# Mutating a nanobody against a DUF5615 domain-containing protein

The target, a DUF5615 domain-containing protein: MKLLLDENVDVRFKFRFENTIHEVFTVRDMEWNGIKNGKLLQLAAEKGFNAFLCVDKNLPYQQNLTTLALPVIVLNVHRNVLPSLKQLLPDLLVLLNQTLKNQVYIVG

The starting nanobody, numbered sequentially along its chain: QVQLQESGGGLVQAGGSLRLSCAASGRLDDSIMVGWYRQAPGKERELVATILGERYIDYADSVRGRFTIARDNAKNTVYLQMNSLNPEDTAVYYCNARDFNPRTLRVDDYWGQGTQVTVSS

Modelled complex:
């Protein structure tokens, strides 16, 4: 999958996918900093991204869930730090092995 | 729902080998991640090895090159071959399965009861 990490996700997390089939980009890699979430998701879908990963538990409630442009995955961590994100990787990889719908998924 | 049963633990001398088995009651297909975890007394449970499908295999740094995870789909079983064992490998070893639940849109965890591995010097 081609994955977009929200700018609030620790950038070092993308390197945990190096031995997987997934291609991971950050919002900063794409130079999409400051684009609002609704437009961001639409732009990501247009650029061929397959899922958006974030740590903001409130982001899904700020979106129209019936018109999501791509799958949204919330990385549900108590602390937004790399060790906590790494612990979610097994569950995340299981989810990414599924055919995802344009809806919200929660990992953790 | 998956039920897991570990076997193959025991007492072994340092430098020796053991093979752990994790047998599942439910079907283990390529969409299910199977992992081995271990917990030594007074320590947190830690990841040892995981396998997802045919392509994703990962190991903790402390066991890389000594342990091998493999699956046998015909027997619905996952193995952990442990070579060059040392006393620091002494722990209860747990099998884990992670399966996506389409009803809840969450990943479910299933755990075995564990098997004791004791490595004597």
């Amino acid at each position: 999958m081609k994955l977009l990490l929200d700018e609030n996700v620790d950038v070092r997390f993308k390197f945990r996918f190096e031995n997987t089939i997934h291609e991971v980009f950050t919002v900063r890699d794409m130079e999409w900093n400051g684009i609002k979430n609704g437009k961001l998701l639409q732009l990501a879908a247009e650029k061929g991204f397959n899922a958006f990963l974030c740590v903001d538990k409130n982001l899904p409630y700020q979106q129209n869930l019936t018109t999501l442009a791509l799958p949204v995955i919330v990385l549900n961590v108590h602390r937004n730090v790399l060790p906590s994100l790494k612990q979610l990787l097994p569950d995340l990889l299981v989810l990414l092995n599924q055919t995802l719908k344009n809806q919200v998924y929660i990992v953790g | 729902q998956v039920q897991l049963q570990e076997s193959g633990g025991g007492l072994v001398q340092a430098g020796g080998s053991l093979r752990l088995s994790c047998a599942a009651s439910g079907r283990l297909d390529d969409s299910i991640m199977v992992g081995w975890y271990r917990q030594a007394p007074g320590k947190e449970r830690e990841l040892v090895a995981t396998i997802l499908g045919e392509r994703y295999i990962d190991y903790a740094d402390s066991v890389r090159g000594r342990f091998t995870i493999a699956r046998d789909n015909a027997k619905n079983t996952v193995y952990l071959q442990m070579n060059s064992l040392n006393p620091e490998d002494t722990a209860v070893y747990y099998c884990n399965a992670r399966d996506f639940n389409p009803r809840t849109l969450r990943v479910d965890d299933y755990w075995g009861q564990g098997t004791q591995v004791t490595v004597s010097s």

All structures and binding outcomes here are computed predictions, not laboratory measurements.

## Design 1

Q: What happens when the binder's CDR3 takes R98S, F100E and L105V together?

A: Computed binding goes down sharply, and no reliable pose emerges. In the parent sequence, R98 forms a salt bridge with target D91, F100 lies against target L95, Q98 and Y105, and L105 also meets that tyrosine. Losing the bridge and putting an acid on a largely nonpolar patch could both hurt.

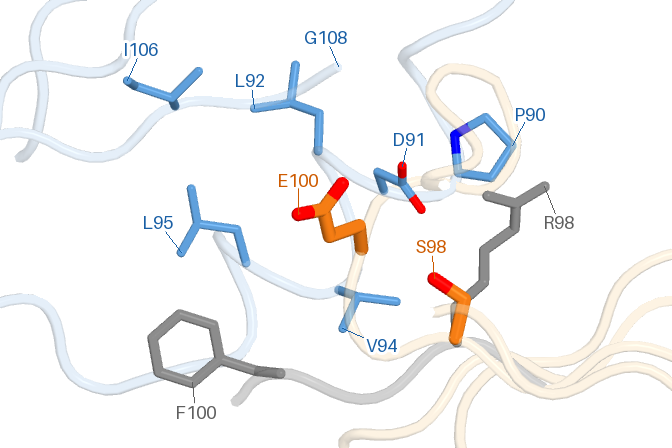
F100E and R98S overlaid on the parent pose, with old side chains gray, new ones orange, and target residues including D91 and L95 blue. Dashes in these pictures mark polar contacts in a single prediction; the text goes by what most predictions agree on, which may be fewer bonds.

## Design 2

Q: How does the binder fare with L105Q in CDR3?

A: Predicted affinity is about the same, so the parent sequence stays. Glutamine rests on target Y105 as leucine does and adds a hydrogen bond to target Q103. That bond may only repay the cost of taking both polar groups away from water.

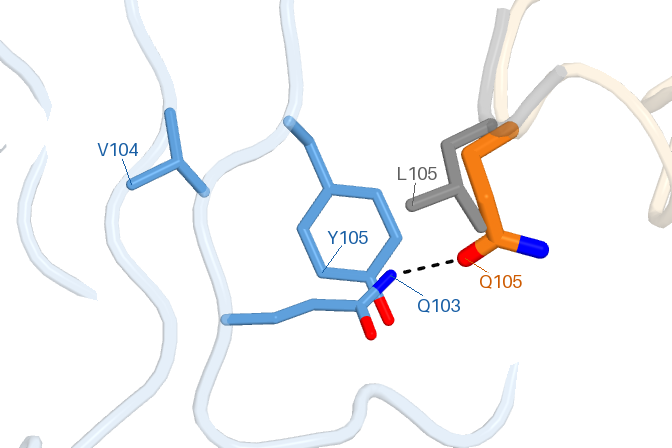
L105Q beside target Q103, V104 and Y105.

## Design 3

Q: What about M33R in CDR1, with R106L and V107W in CDR3?

A: This is expected to be a far weaker binder, and its placement is uncertain. The parent's M33 covers target P90, L93 and V94, a nonpolar surface that probably suits a charge poorly. Its R106 hydrogen-bonds to the target backbone and its V107 sits against target D91 and V94, so any of the three mutations could contribute.

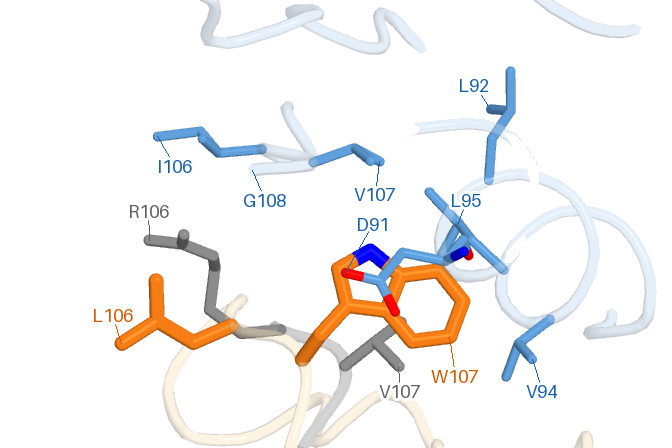
V107W and R106L overlaid on the parent pose near target D91, V94, I106 and G108.

## Design 4

Q: What does R106L do by itself?

A: Predicted affinity decreases steeply, leaving no dependable pose. The parent's arginine lies along target I106 and hydrogen-bonds to the backbone of target I106 and G108. Leucine offers nonpolar surface but no side-chain hydrogen bond donor, which suggests that polarity matters here.

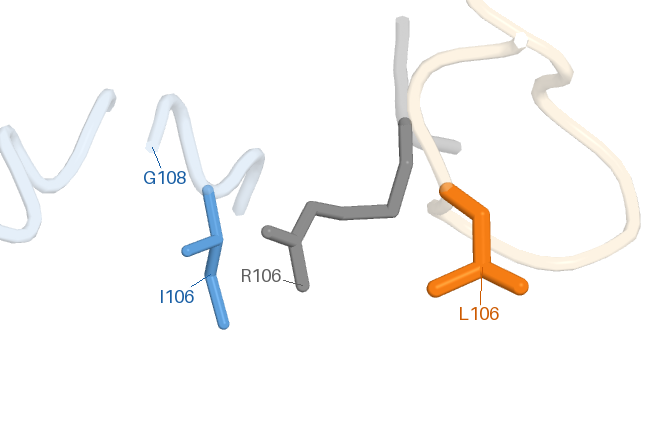
R106L overlaid on the parent pose beside target I106 and G108.

## Design 5

Q: Suppose D30Y in CDR1 joins F100A and R106I in CDR3?

A: The combination is computed to be highly unfavorable, and its pose is unreliable. Alanine removes the ring that meets target L95, Q98 and Y105, while isoleucine cannot make arginine's hydrogen bonds. The parent's D30 reaches target N97 through a backbone hydrogen bond, so the tyrosine's part is harder to judge.

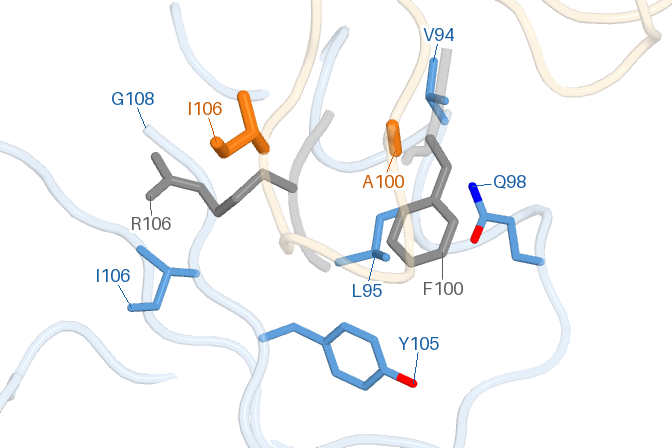
F100A and R106I with target L95, Q98, Y105, I106 and G108.

## Design 6

Q: What follows from D58T in CDR2?

A: Computed binding goes down a long way, and the binder cannot be placed with confidence. In the parent sequence, D58 makes no consistent contact with the target, so the contacts do not explain this result.

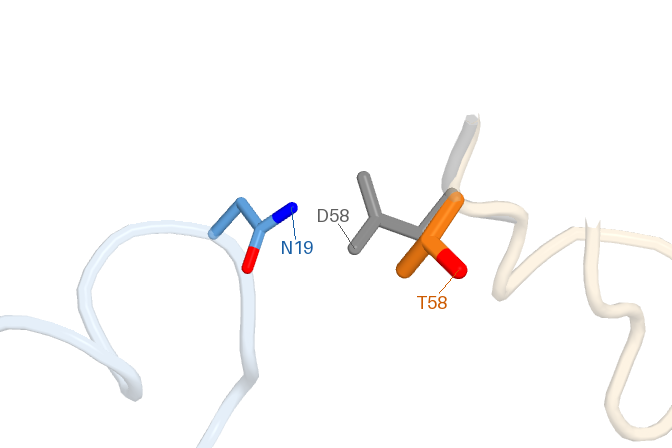
D58T overlaid on the parent pose near target N19.

## Design 7

Q: How do F100Y, R106H and D109A act together in CDR3?

A: Computed binding holds roughly level, and the mutations are not kept. Tyrosine still meets target L95 and Q98 but loses target Y105, and histidine only grazes target I106. Alanine, meanwhile, removes a negative charge close to target D91. Relief of that repulsion may offset the lost contacts, though this design cannot separate the effects.

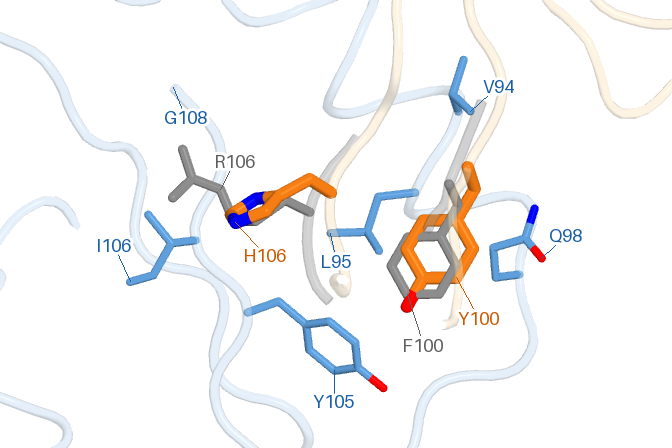
F100Y and R106H among target L95, Q98, Y105 and I106.

## Design 8

Q: Where does L52N in CDR2 lead when combined with R98Y and D99L in CDR3?

A: Predicted affinity decreases greatly, with no trustworthy pose. The parent's L52 makes a nonpolar contact with target L93, its R98 pairs with target D91, and its D99 just brushes target V94. Asparagine is a less natural partner for leucine, and tyrosine cannot form a salt bridge, so several causes are plausible.

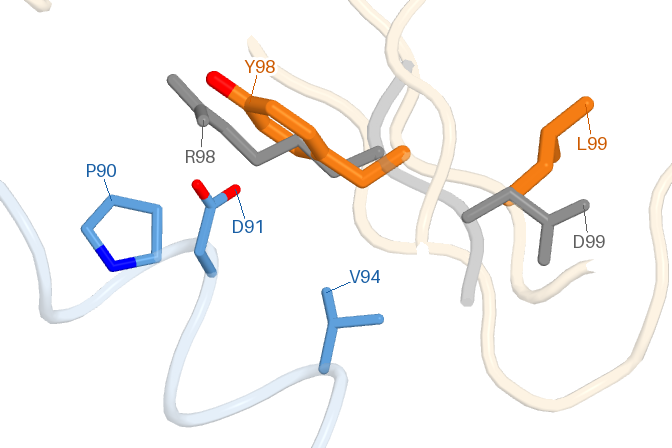
R98Y and D99L overlaid on the parent pose by target P90, D91 and V94.

## Design 9

Q: And if the only mutation is R98F?

A: A much weaker binder is expected, and its pose is unresolved. Arginine rests against target P90 and D91 while pairing with the latter's charge. Phenylalanine could in principle cover a proline, but it offers the carboxylate no partner, a likely reason for the loss.

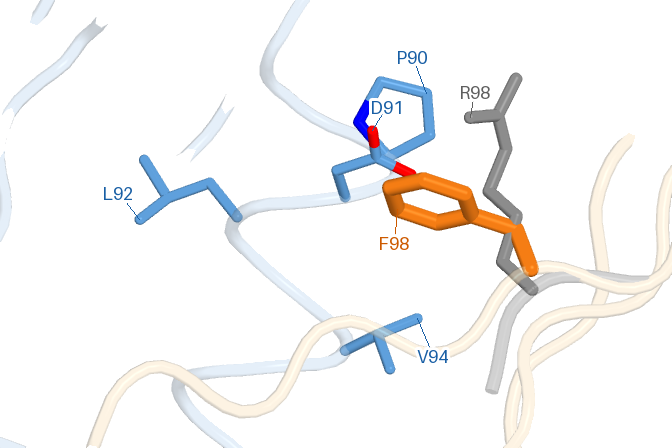
R98F overlaid on the parent pose near target P90, D91 and V94.

## Design 10

Q: What is the effect of V107W alone in the binder's CDR3?

A: It is computed to be strongly unfavorable, with no convincing placement on the target. The parent's small valine fits against target D91 and V94, about one helical turn apart. Tryptophan's double ring is probably too large for that space.

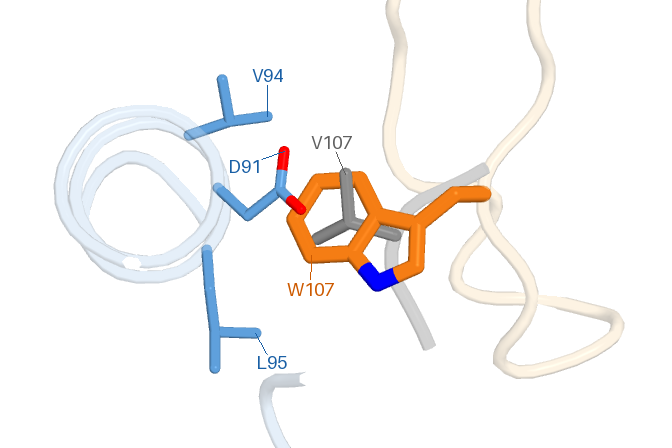
V107W with target D91, V94 and L95.

## Design 11

Q: How does V107Y compare with the parent sequence?

A: Computed binding again goes down heavily, and the pose is uncertain. Tyrosine has a hydroxyl that might bond to target D91, yet it too is much bulkier than valine. Both aromatic mutations point to limited room against the target helix.

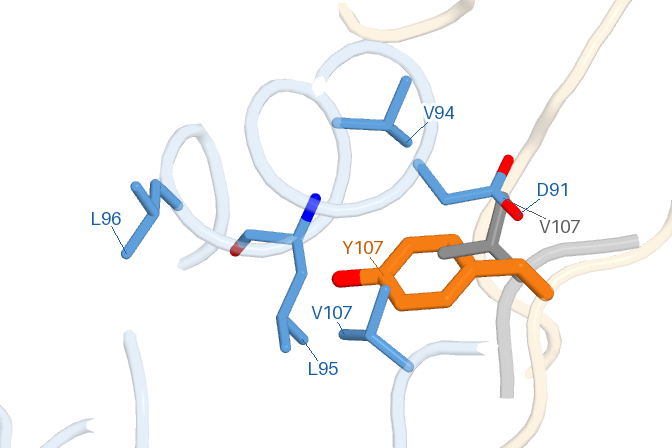
V107Y overlaid on the parent pose beside target D91, V94 and L95.

## Design 12

Q: What comes of L105T in CDR3?

A: Predicted affinity hardly moves, and leucine stays. Threonine keeps the contact with target Y105, although binder F100 loses its own contact with that ring. With glutamine also accepted, this binder position seems not to need a strongly hydrophobic side chain.

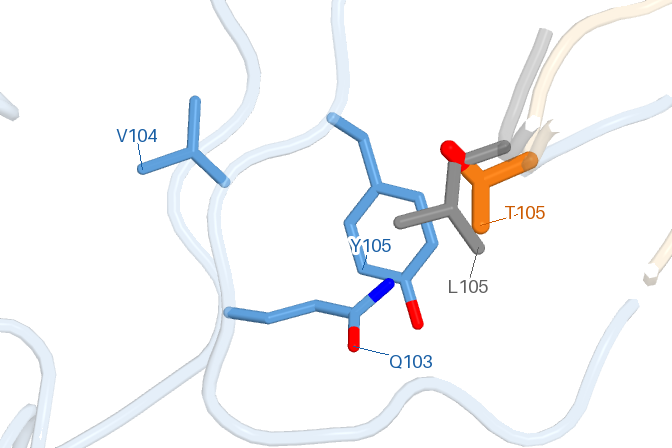
L105T next to target Q103, V104 and Y105.

## Design 13

Q: What if the binder's CDR3 carries F100I?

A: This design is expected to be a far weaker binder, and it has no well-defined pose. Phenylalanine spans target L95, Q98 and Y105. Isoleucine is also hydrophobic, but shorter and branched, so the reach and flat face of a ring appear to matter.

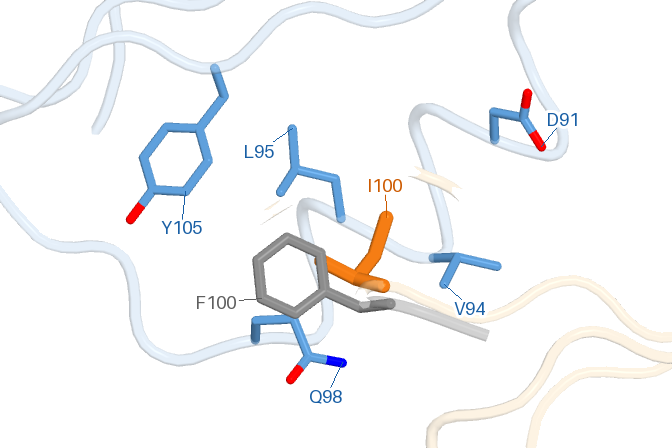
F100I overlaid on the parent pose among target L95, Q98 and Y105.

## Design 14

Q: What does D109R in CDR3 do?

A: Predicted affinity increases, and D109R enters the parent sequence. The old aspartate holds a negative charge close to target D91, whereas arginine forms a salt bridge with it. Turning a repulsion into an attraction is the likely source of the gain.

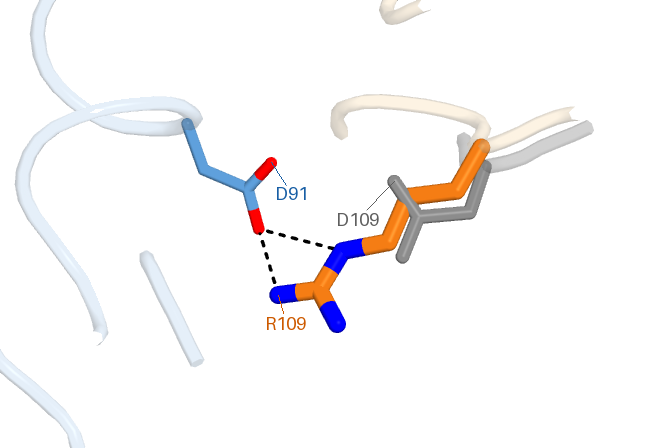
D109R beside target D91.

## Design 15

Q: How does this parent sequence respond to L52I in CDR2?

A: Computed binding goes down, so leucine is retained. Both isomers lie against target L93, and the contacts alone do not explain the difference. Isoleucine branches closer to the backbone, which may alter the fit or the shape of the loop.

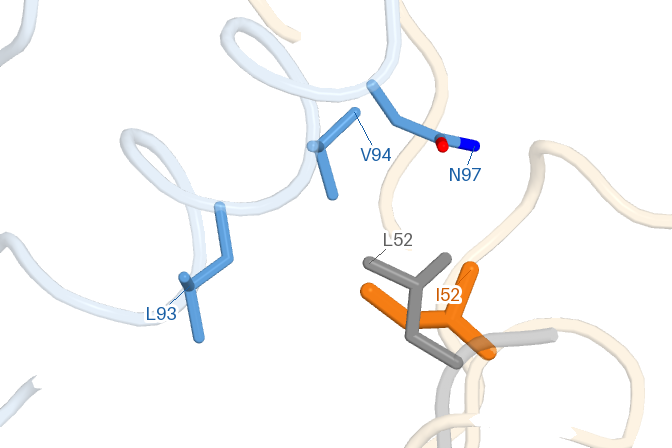
L52I with target L93, V94 and N97.

## Design 16

Q: What about Y56R, also in CDR2?

A: The mutation is computed to be favorable and is carried forward alongside D109R. Tyrosine leans on target T20 and L93; arginine gives up those contacts and hydrogen-bonds to target N97. Binder R98 also gains a contact with target V94. The long, flexible donor may help by reaching a polar partner, by letting the binder settle differently, or both.

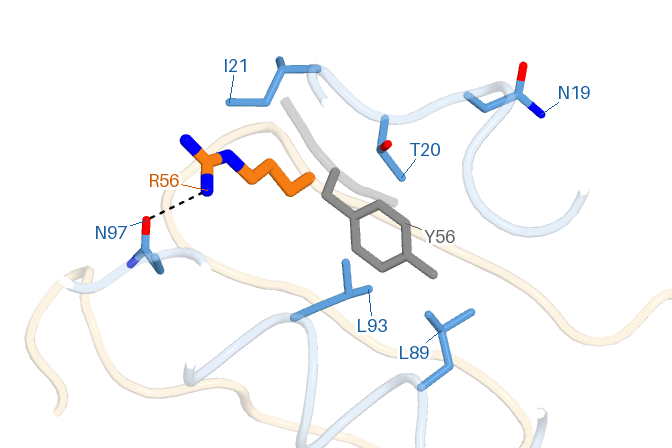
Y56R near target T20, L93 and N97.

## Design 17

Q: What results from S31N in CDR1 with D99A and R109H in CDR3?

A: Computed binding goes up, and all three mutations join the parent sequence. Where serine only skims target V94, N97 and Q98, the longer asparagine hydrogen-bonds to N97. Alanine, like the aspartate before it, scarcely meets target V94. Histidine replaces the salt bridge to target D91 with a hydrogen bond and close packing.

Elsewhere, binder D30 recovers the backbone hydrogen bond to target N97 seen in the starting design, while binder R98 loses its packing against target D91 and V94. Added bonding around N97 is a plausible benefit, but no single mutation can be credited.

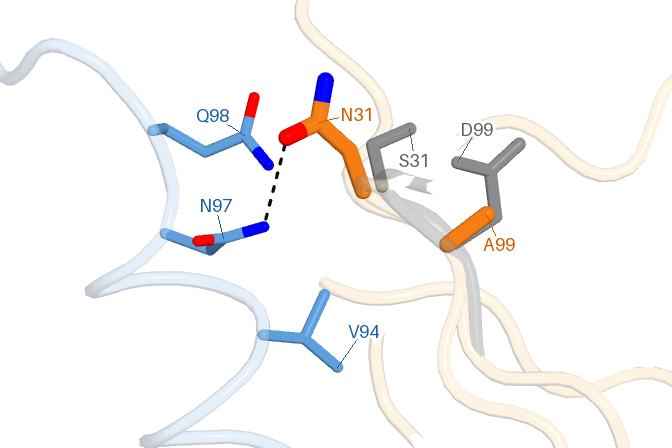
S31N and D99A with target V94, N97 and Q98.

## Design 18

Q: How does the binder fare with D30Q in CDR1?

A: Predicted affinity is essentially unchanged, and aspartate stays. Both residues make the same backbone hydrogen bond to target N97, which is probably why exchanging the acid for a neutral amide matters so little.

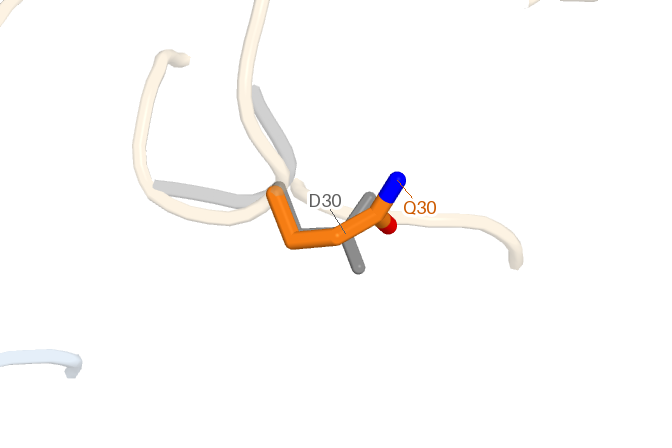
D30Q, with no target residue near enough to be drawn.

## What the target wants from a binder

Design 17 is the best overall. It differs from the start by S31N, Y56R, D99A and D109H, has a confidently modelled interface, and is expected to be a far stronger binder.

Its sequence: QVQLQESGGGLVQAGGSLRLSCAASGRLDDNIMVGWYRQAPGKERELVATILGERRIDYADSVRGRFTIARDNAKNTVYLQMNSLNPEDTAVYYCNARAFNPRTLRVDHYWGQGTQVTVSS

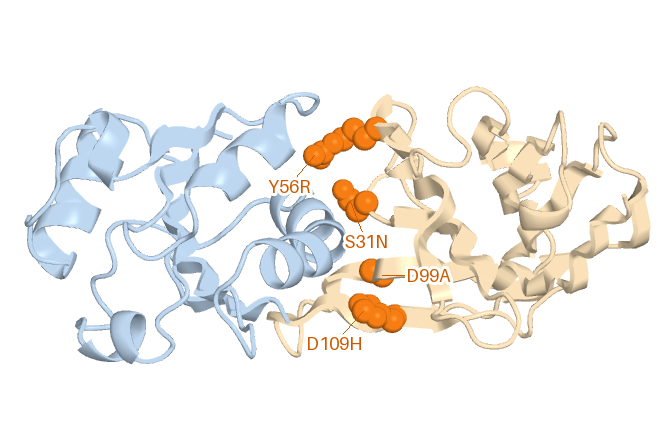
The whole final complex, with the target pale blue, the binder pale orange, and the side chains of S31N, Y56R, D99A and D109H as orange spheres.

The predictions favor a binder that covers the target helix from P90 to N97 and reaches the neighboring strand at Y105 and I106. Around target D91, they favor arginine at binder position 98 and a positive or hydrogen-bonding side chain at 109. Target N97 takes hydrogen bonds from binder positions 30 and 31. Arginine is also preferred to tyrosine at binder position 56, although its bond to N97 is not among the final contacts.

The nonpolar part of the modelled interface rests on binder M33 and L52 against the helix, a compact valine at 107, and an aromatic ring at 100 facing target L95 and Q98. Binder R106 bonds to the target backbone, with histidine tolerated there in one combination. Binder position 105 accepts glutamine or threonine, and position 30 accepts glutamine.

The predictions argue against an acid at binder position 109, aromatic residues at 98 or 107, aliphatic replacements at 100 or 106, and even isoleucine at 52. They also favor keeping binder D58, despite its lack of any lasting contact with the target.